Mutating a nanobody against a NIPSNAP family protein

Target, a NIPSNAP family protein from Pseudomonadota (possibly one domain of it): MIVEQRTYTLHPGRGPDYLAIYGEETYAASQRILGNMIGVFTTEIGELNQFITMVAYDSWEERAERRRQLRADPAYLRYSPQVRPMIVRQESKILIPAPFAPLK

Starting nanobody, numbered sequentially along the chain: QVQLQESGGGLVQPGGSLRLSCAASGLTSSIVEASWYRQAPGKERELVATTDYEVNINQYADSVKGRFTISRDNAKNTVSLQMNSLKPEDTAVYYCNLEAEGRGTYRNYWGQGTQVTVSS

In silico complex, binder last:
């Protein structure tokens, strides 16, 4: 199992708009297409104005295939242009679950 | 550092044509999506055209369909926007946006913008 944490740093004040568009336009499709969405988060303390997703995959190959499918989905194609201008930057981390914790 | 440089903007009469170009320097990852956005005074930035490198889907704003064409040069990390039959309503600052991926890390880059003015 690998876990991808995607962090979107947004312009100040755009978090609520980003959440609304994501929830209405692409959350259902993302959950279905990506298969194992752990969660969707915003930051409360620390580096503010961040939208964070965490998704688990069995392999790099599965991740690549599922993300290709997502990027071609009509819901994603409607969502992406609306939110792109709100993003200052986005970064991903690939996380490896520890063997003693619940995710394995 | 990755830098995006737009070029090709300027003043043109209605009905004229311009070709915008966006060149990336310092990029060590692969482009997965490229887009042109524009912002007119007093308006929000809006999508003009986008091209997805993995699924080969181009999208255009309804207001520019049939008049604008996005194209790319895969070898040179360059994206272009051919703008034909220009109208006063196309007056805006045009911005290039690139999404690039390296080893599972995605980064978005914005250019500084190039002014397009359509006026008689």
């Amino acid at each position: 199992m690998i876990v991808e944490q995607r962090t979107y740093t947004l312009h100040p004040g755009r978090g609520p708009d980003y959440l609304a568009i994501y929830g209405e336009e692409t959350y259902a499709a993302s959950q279905r297409i990506l298969g194992n969405m752990i969660g969707v988060f915003t930051t409360e303390i620390g580096e503010l104005n961040q939208f964070i997703t965490m998704v688990a995959y069995d392999s790099w190959e599965e991740r690549a295939e599922r993300r290709r499918q997502l990027r071609a989905d009509p819901a994603y194609l409607r969502y992406s242009p609306q939110v792109r201008p709100m993003i200052v930057r986005q970064e991903s981390k690939i996380l490896i679950p520890a063997p003693f914790a619940p995710l394995k | 550092q990755v830098q995006l440089q737009e070029s090709g903007g300027g003043l043109v009469q209605p009905g004229g044509s311009l070709r915008l170009s966006c060149a990336a320097s310092g990029l060590t990852s692969s482009i997965v999506e490229a887009s042109w956005y524009r912002q007119a005074p007093g308006k929000e930035r809006e999508l003009v055209a986008t091209t997805d490198y993995e699924v080969n889907i181009n999208q255009y704003a309804d207001s520019v369909k049939g008049r604008f064409t996005i194209s790319r040069d895969n070898a040179k990390n360059t994206v272009s926007l051919q703008m034909n039959s220009l109208k006063p309503e196309d007056t805006a600052v045009y911005y290039c946006n690139l999404e690039a991926e390296g080893r599972g890390t995605y980064r978005n880059y914005w250019g500084q913008g190039t002014q397009v003015t359509v006026s008689s």

All structures and binding outcomes here are computed, and none has been measured.

What does V55→R/Y106→W do to the starting nanobody? In CDR2, V55 rests against target A72, while Y106 in CDR3 packs on target R6 and Q90.

Result: Predicted affinity decreases, so the start remains the running best. The candidate has no reliable pose from which to read contacts. Both side chains grow, but either could be responsible.

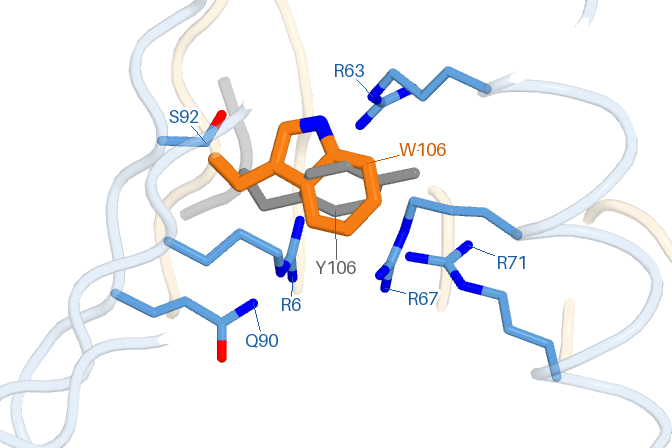
Y106→W near target R6, R71 and Q90, with the old side chain gray, the new one orange and target residues blue. The close-ups each come from a single predicted structure, whose polar contacts are dashed; some don't hold up in repeat predictions, and the text doesn't count them.

How does E33→R/V55→G fare? E33, in CDR1, forms a salt bridge with target R84, and V55 supplies the contact with target A72.

Result: The modelled interaction gets weaker, and the binder's placement is uncertain. Reversing a charge opposite an arginine plausibly turns attraction into repulsion, though glycine also removes a packing side chain.

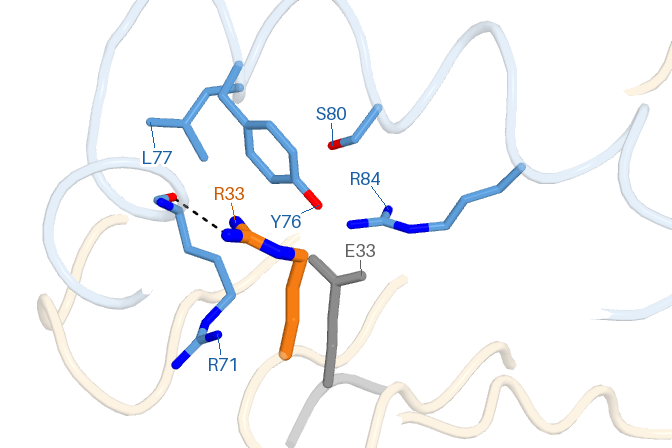
E33→R with target R71, L77 and R84.

What follows from V32→I/E54→Q/Y106→G? V32 in CDR1 packs on target R71, E54 in CDR2 grazes target R68 and R71, and Y106 lies against target R6 and Q90.

Result: The predicted effect is negative. No dependable structure emerges, but losing an acid near two arginines, or losing the aromatic ring, might contribute.

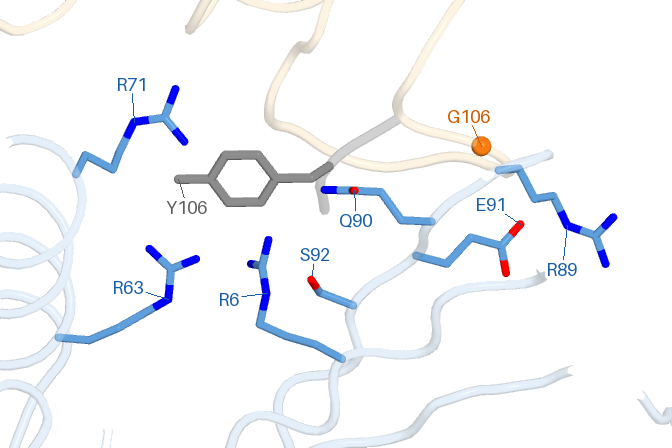
Y106→G laid onto the earlier design's pose, with target R6, R71 and Q90.

And Q59→G/R107→Y/N108→R? Q59 in CDR2 leans on target L77. In CDR3, R107 only brushes target Q90 and E91, while N108 hydrogen-bonds to target R84 and Q90.

Result: Predicted affinity decreases, with the new contacts unresolved. An arginine at 108 may be repelled by target R84, although the three mutations cannot be judged separately.

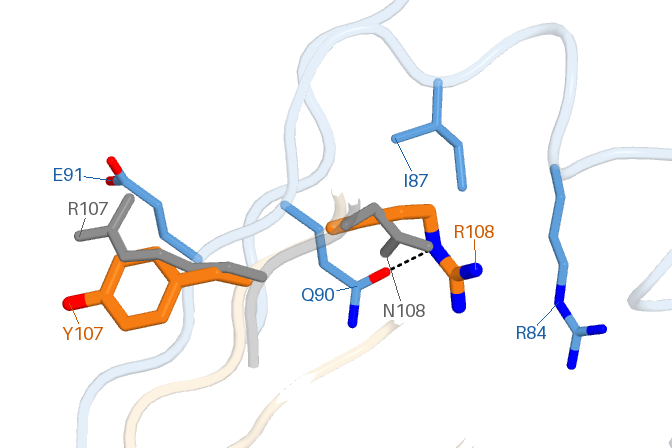
N108→R and R107→Y with target R84, I87, Q90 and E91.

What happens when N97→S/E99→D shortens two CDR3 side chains? N97 packs on target R84. E99 makes salt bridges with target R71 and R84 and a hydrogen bond to target Q90.

Result: Predicted affinity is about the same, and the start is kept. Both replacements are polar and the negative charge survives, which may explain the tolerance, but the pose is too uncertain to tell.

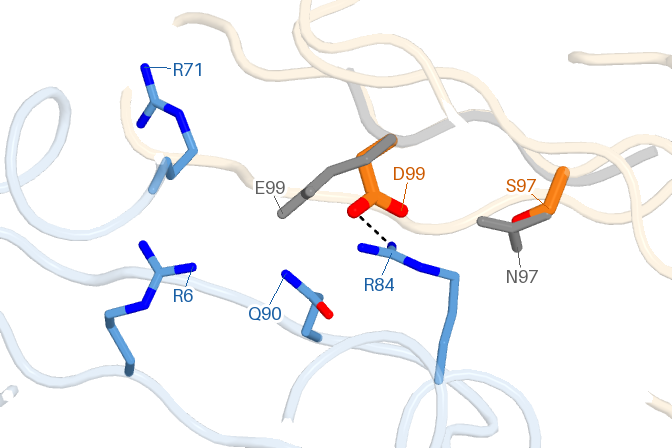
E99→D and N97→S with target R71, R84 and Q90.

What is the effect of V32→T/I57→V? V32 touches target R71, and I57 in CDR2 sits against target A72 and L77.

Result: The modelled interaction hardly changes, so neither mutation is carried forward. There is no trustworthy pose to inspect, though both swaps preserve a branched side chain of similar size.

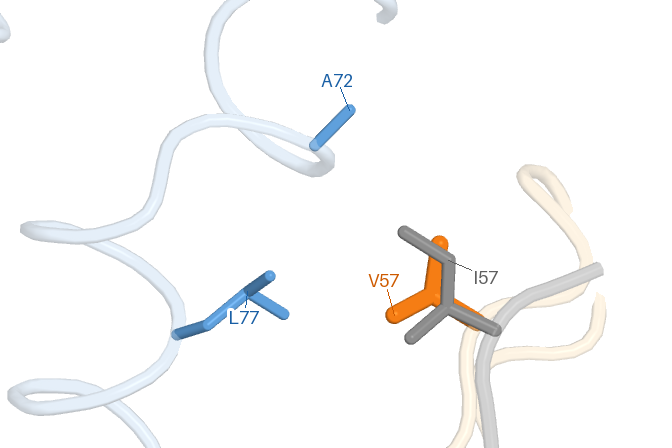
I57→V with target A72 and L77.

How does the binder respond to V32→W/N108→D? V32 lies on target R71, and the amide of N108 bonds to target R84 and Q90.

Result: The predicted effect is negative, and the model settles on no clear arrangement. Tryptophan may be too large for the valine's place, or aspartate may be a poor substitute for the neutral amide.

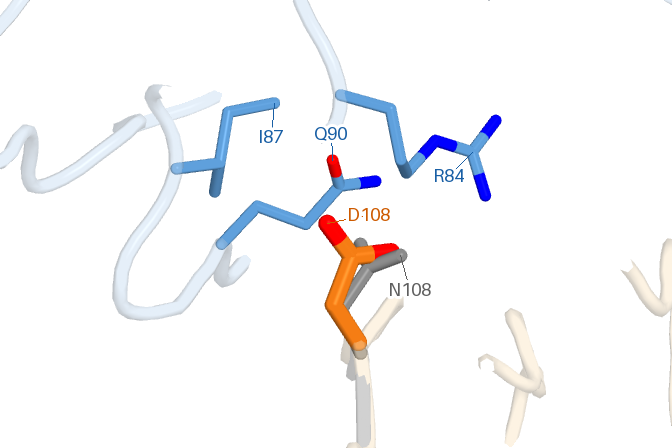
N108→D laid onto the earlier design's pose, with target R84, I87 and Q90.

What comes of D52→E/Q59→I/N97→I? D52 in CDR2 forms a salt bridge with target R71, Q59 packs on target L77, and N97 packs on target R84.

Result: The modelled interaction gets weaker. Without a reliable pose the cause stays open: a longer acid could misalign the salt bridge, and the isoleucines cannot make the side-chain hydrogen bonds available to amides.

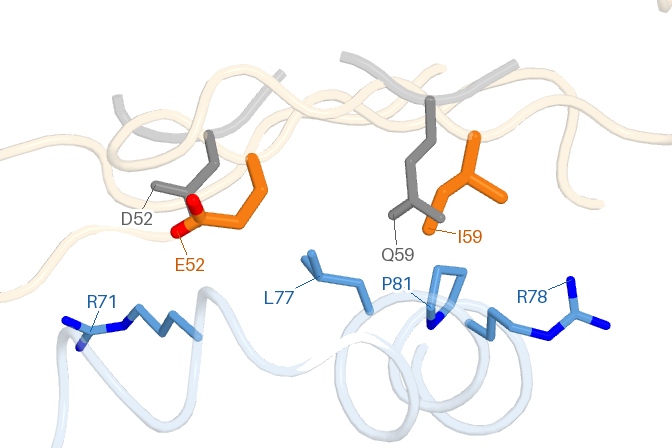
Q59→I and D52→E with target R71, L77 and P81.

What about E99→D/G104→S? E99 reaches target R71, R84 and Q90, while G104 in CDR3 makes only glancing contact with target W60 and S92.

Result: Predicted affinity decreases, and the binding geometry is undetermined. E99→D was tolerated alongside N97→S, which casts suspicion on the serine at 104, where the loop may need glycine's flexibility. Neither was tested alone.

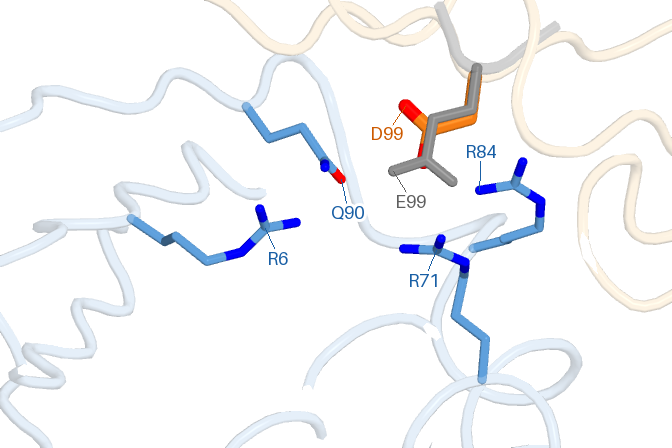
E99→D with target R6, R71, R84 and Q90.

Where does V55→L/Y106→V/N108→E lead? V55 contacts target A72, Y106 contacts target R6 and Q90, and N108 hydrogen-bonds to target R84 and Q90.

Result: The predicted effect is negative, with no credible pose. Each candidate so far with a charge at 108 has fallen behind, hinting that charge is unwelcome there, although each carries other mutations too.

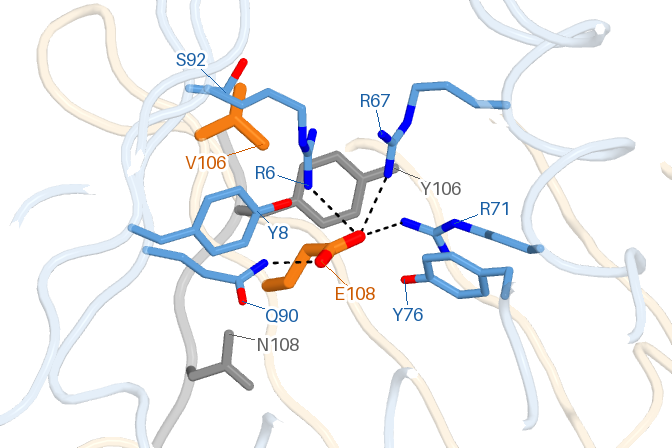
Y106→V and N108→E with target R6, R71 and Q90.

What does Y106→R/R107→Y do? It exchanges two CDR3 neighbors, of which Y106 packs on target R6 and Q90 and R107 scarcely reaches target Q90 and E91.

Result: Predicted affinity increases, and this candidate becomes the running best. R106 packs on target Q90 and forms a backbone-to-backbone hydrogen bond with it, while Y107 packs on target R89. Elsewhere, binder Y37 gains a hydrogen bond to target R84 and V55 meets target R68. Three contacts disappear: binder E99 with target R71, N108 with target Q90, and W110 with target R84.

The loop appears to fit better along the target's strand, perhaps enough to offset placing R106 near the like charges of target R6 and R71. R107→Y also appeared in an unfavorable combination, so the credit belongs to the pair.

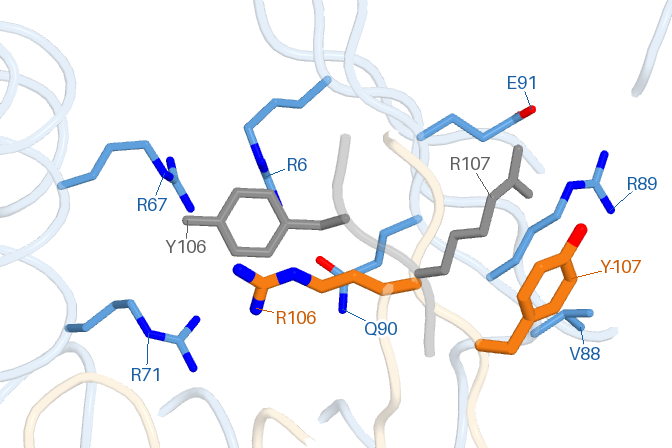
Y106→R and R107→Y with target R6, R71, R89 and Q90.

How does S30→T/E99→G/N108→F compare with that running best? S30 in CDR1 has no steady target contact, E99 now only skims target R84 and Q90, and N108 hydrogen-bonds to the backbone of target I87.

Result: The modelled interaction gets stronger, and all three mutations are carried forward. F108 packs on target R84 and I87, while T30 and G99 make no lasting contact. Binder Y37 loses its hydrogen bond to target R84, and R106 no longer packs on target Q90 or sits close to target R6.

An aromatic ring can cover both isoleucine and the hydrocarbon stretch of arginine, making F108 a plausible contributor, though it is not isolated. E99 probably had little left to lose.

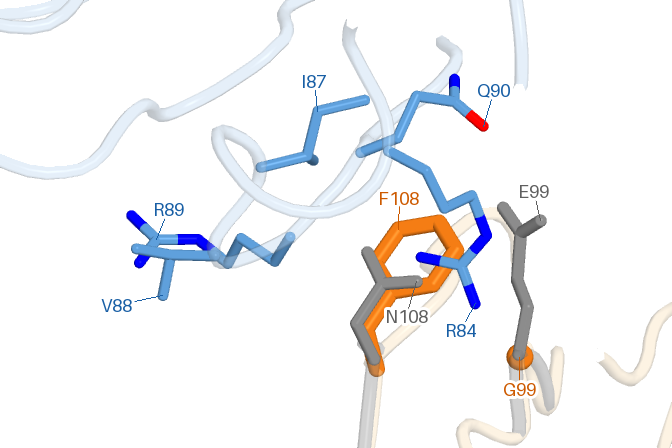
N108→F and E99→G with target R84, I87 and V88.

What happens with N58→T/G102→R? Neither N58 in CDR2 nor G102 in CDR3 touches the target consistently.

Result: The predicted effect is positive, making this the new running best. T58 and R102 also lack steady contacts, so the interface does not explain the gain. An indirect effect on loop shape is possible.

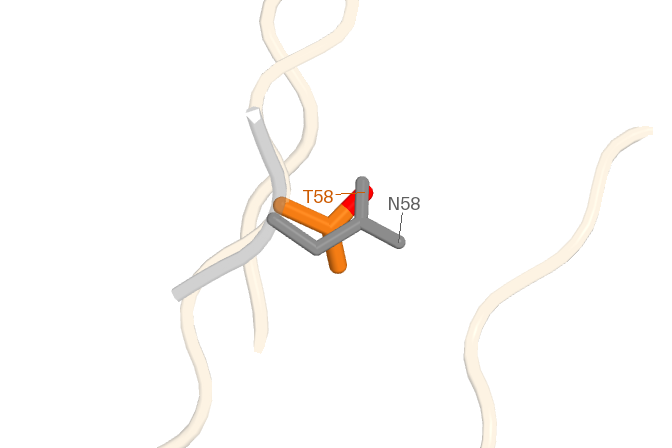
N58→T, with no target residue near enough to draw.

How does D52→N/R106→F fare? D52 holds a salt bridge with target R71, while R106 lies near that same arginine and pairs its backbone with that of target Q90.

Result: Predicted affinity decreases sharply, and the pose shifts. N52 hydrogen-bonds to the backbone of target R71 and packs on target L77. F106 packs on target R71 and retains a backbone hydrogen bond to target Q90. Binder V55 slides from target R68 and R71 to A72, which I57 leaves. Binder T50 reaches target P81, and G104 bonds to target R63.

Neutralizing D52 may remove an anchor for CDR2, though F106 could share the blame. Neither the added contacts nor the removal of a like-charge pair makes up the loss.

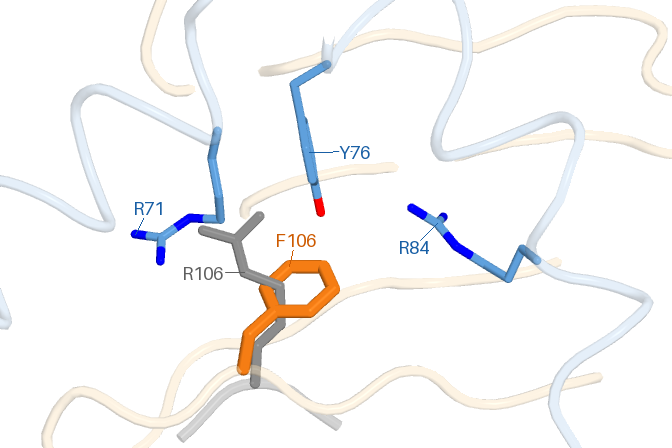
R106→F with target R71, Y76 and R84, the old binder laid onto the new pose.

What follows from V55→W/Y107→E? In the running best, V55 packs on target R68 and R71, and Y107 on target R89.

Result: Predicted affinity stays roughly level, and the running best stands. W55 spreads over target A64, R67, R68 and R71, while E107 still packs on target R89. Binder I57, T105 and F108 add contacts with target R71, R89 and V88 respectively, but E54 loses a salt bridge to target R71. Broader packing and the lost charge pair may cancel out.

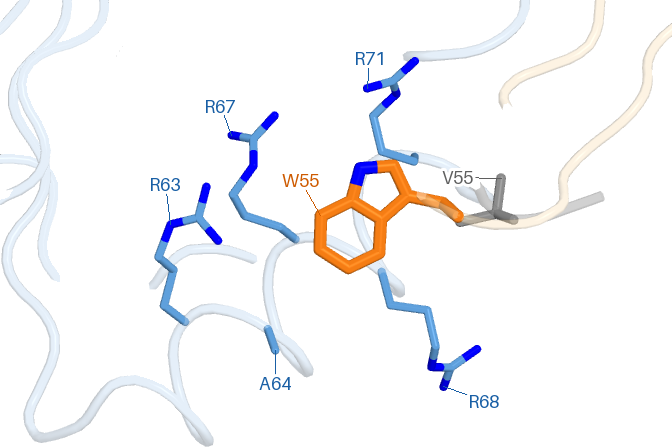
V55→W with target A64, R67, R68 and R71.

And R106→P/Y107→V? R106 makes the backbone hydrogen bond with target Q90, and Y107 rests on target R89.

Result: The modelled interaction gets weaker and the binder moves, so both mutations are dropped. P106 hardly meets target Q90, and V107 has no steady contact. Binder G104 loses its backbone bond to target S92, S35 its hydrogen bond to target R84, and V55 its packing on target R71. New contacts link binder E44, R45 and I57 to target R14, P85 and L77 respectively.

Proline lacks a backbone NH and restricts the chain, so it may disrupt pairing with the strand. Valine may also be too short to reach target R89.

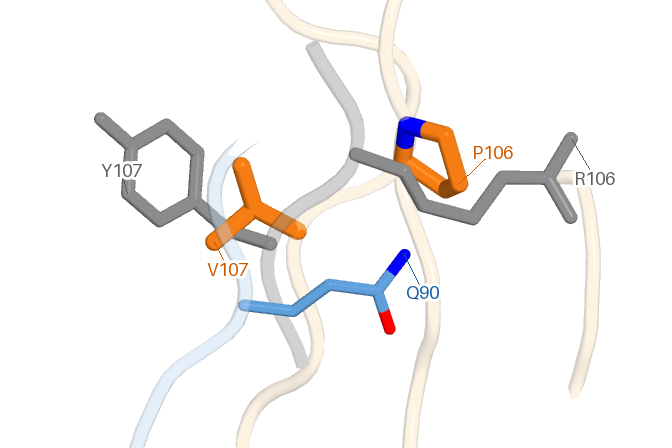
R106→P and Y107→V with target Q90, the old binder laid onto the new pose.

The best design overall carries S30→T/N58→T/E99→G/G102→R/Y106→R/R107→Y/N108→F. Its predicted affinity is far higher than that of the start, and its interface is modelled with confidence.

Final nanobody: QVQLQESGGGLVQPGGSLRLSCAASGLTSTIVEASWYRQAPGKERELVATTDYEVNITQYADSVKGRFTISRDNAKNTVSLQMNSLKPEDTAVYYCNLGAERRGTRYFYWGQGTQVTVSS

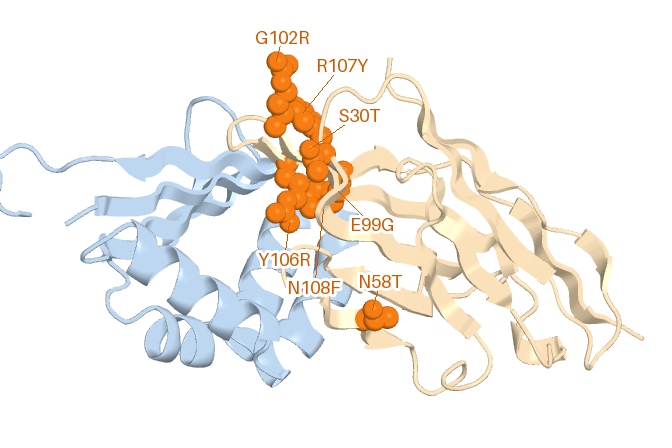
The final complex, with the target pale blue, the binder pale orange and side chains that differ from the start as orange spheres.

What does this target want from a binder? The predictions favor acidic and polar partners for two arginines in its helices. Target R84 takes a salt bridge from binder E33 and hydrogen bonds from S35 and T50, while target R71 pairs with binder D52 and E54. Around them, hydrophobic side chains supply packing: binder V55 and I57 cover target R68, R71 and A72, and framework residues Y37, L47 and W110 cover target P81 and P85. Binder Q59 adds packing and a backbone hydrogen bond at target L77.

The predictions also favor a CDR3 that runs along the target's strand, with binder G104, R106 and F108 bonding backbone to backbone with target S92, Q90 and V88. The preferred combination has glycine at 104, arginine at 106, a side chain long enough to reach target R89 at 107, and an aromatic ring at 108 against target R84 and I87. The acid at 99 is dispensable in this arrangement.

The changes to avoid, going by the models, are reversing or neutralizing the acids at binder 33 and 52, putting proline at 106, and placing a charge at 108. Each was seen only alongside other mutations, so these cautions are inferences.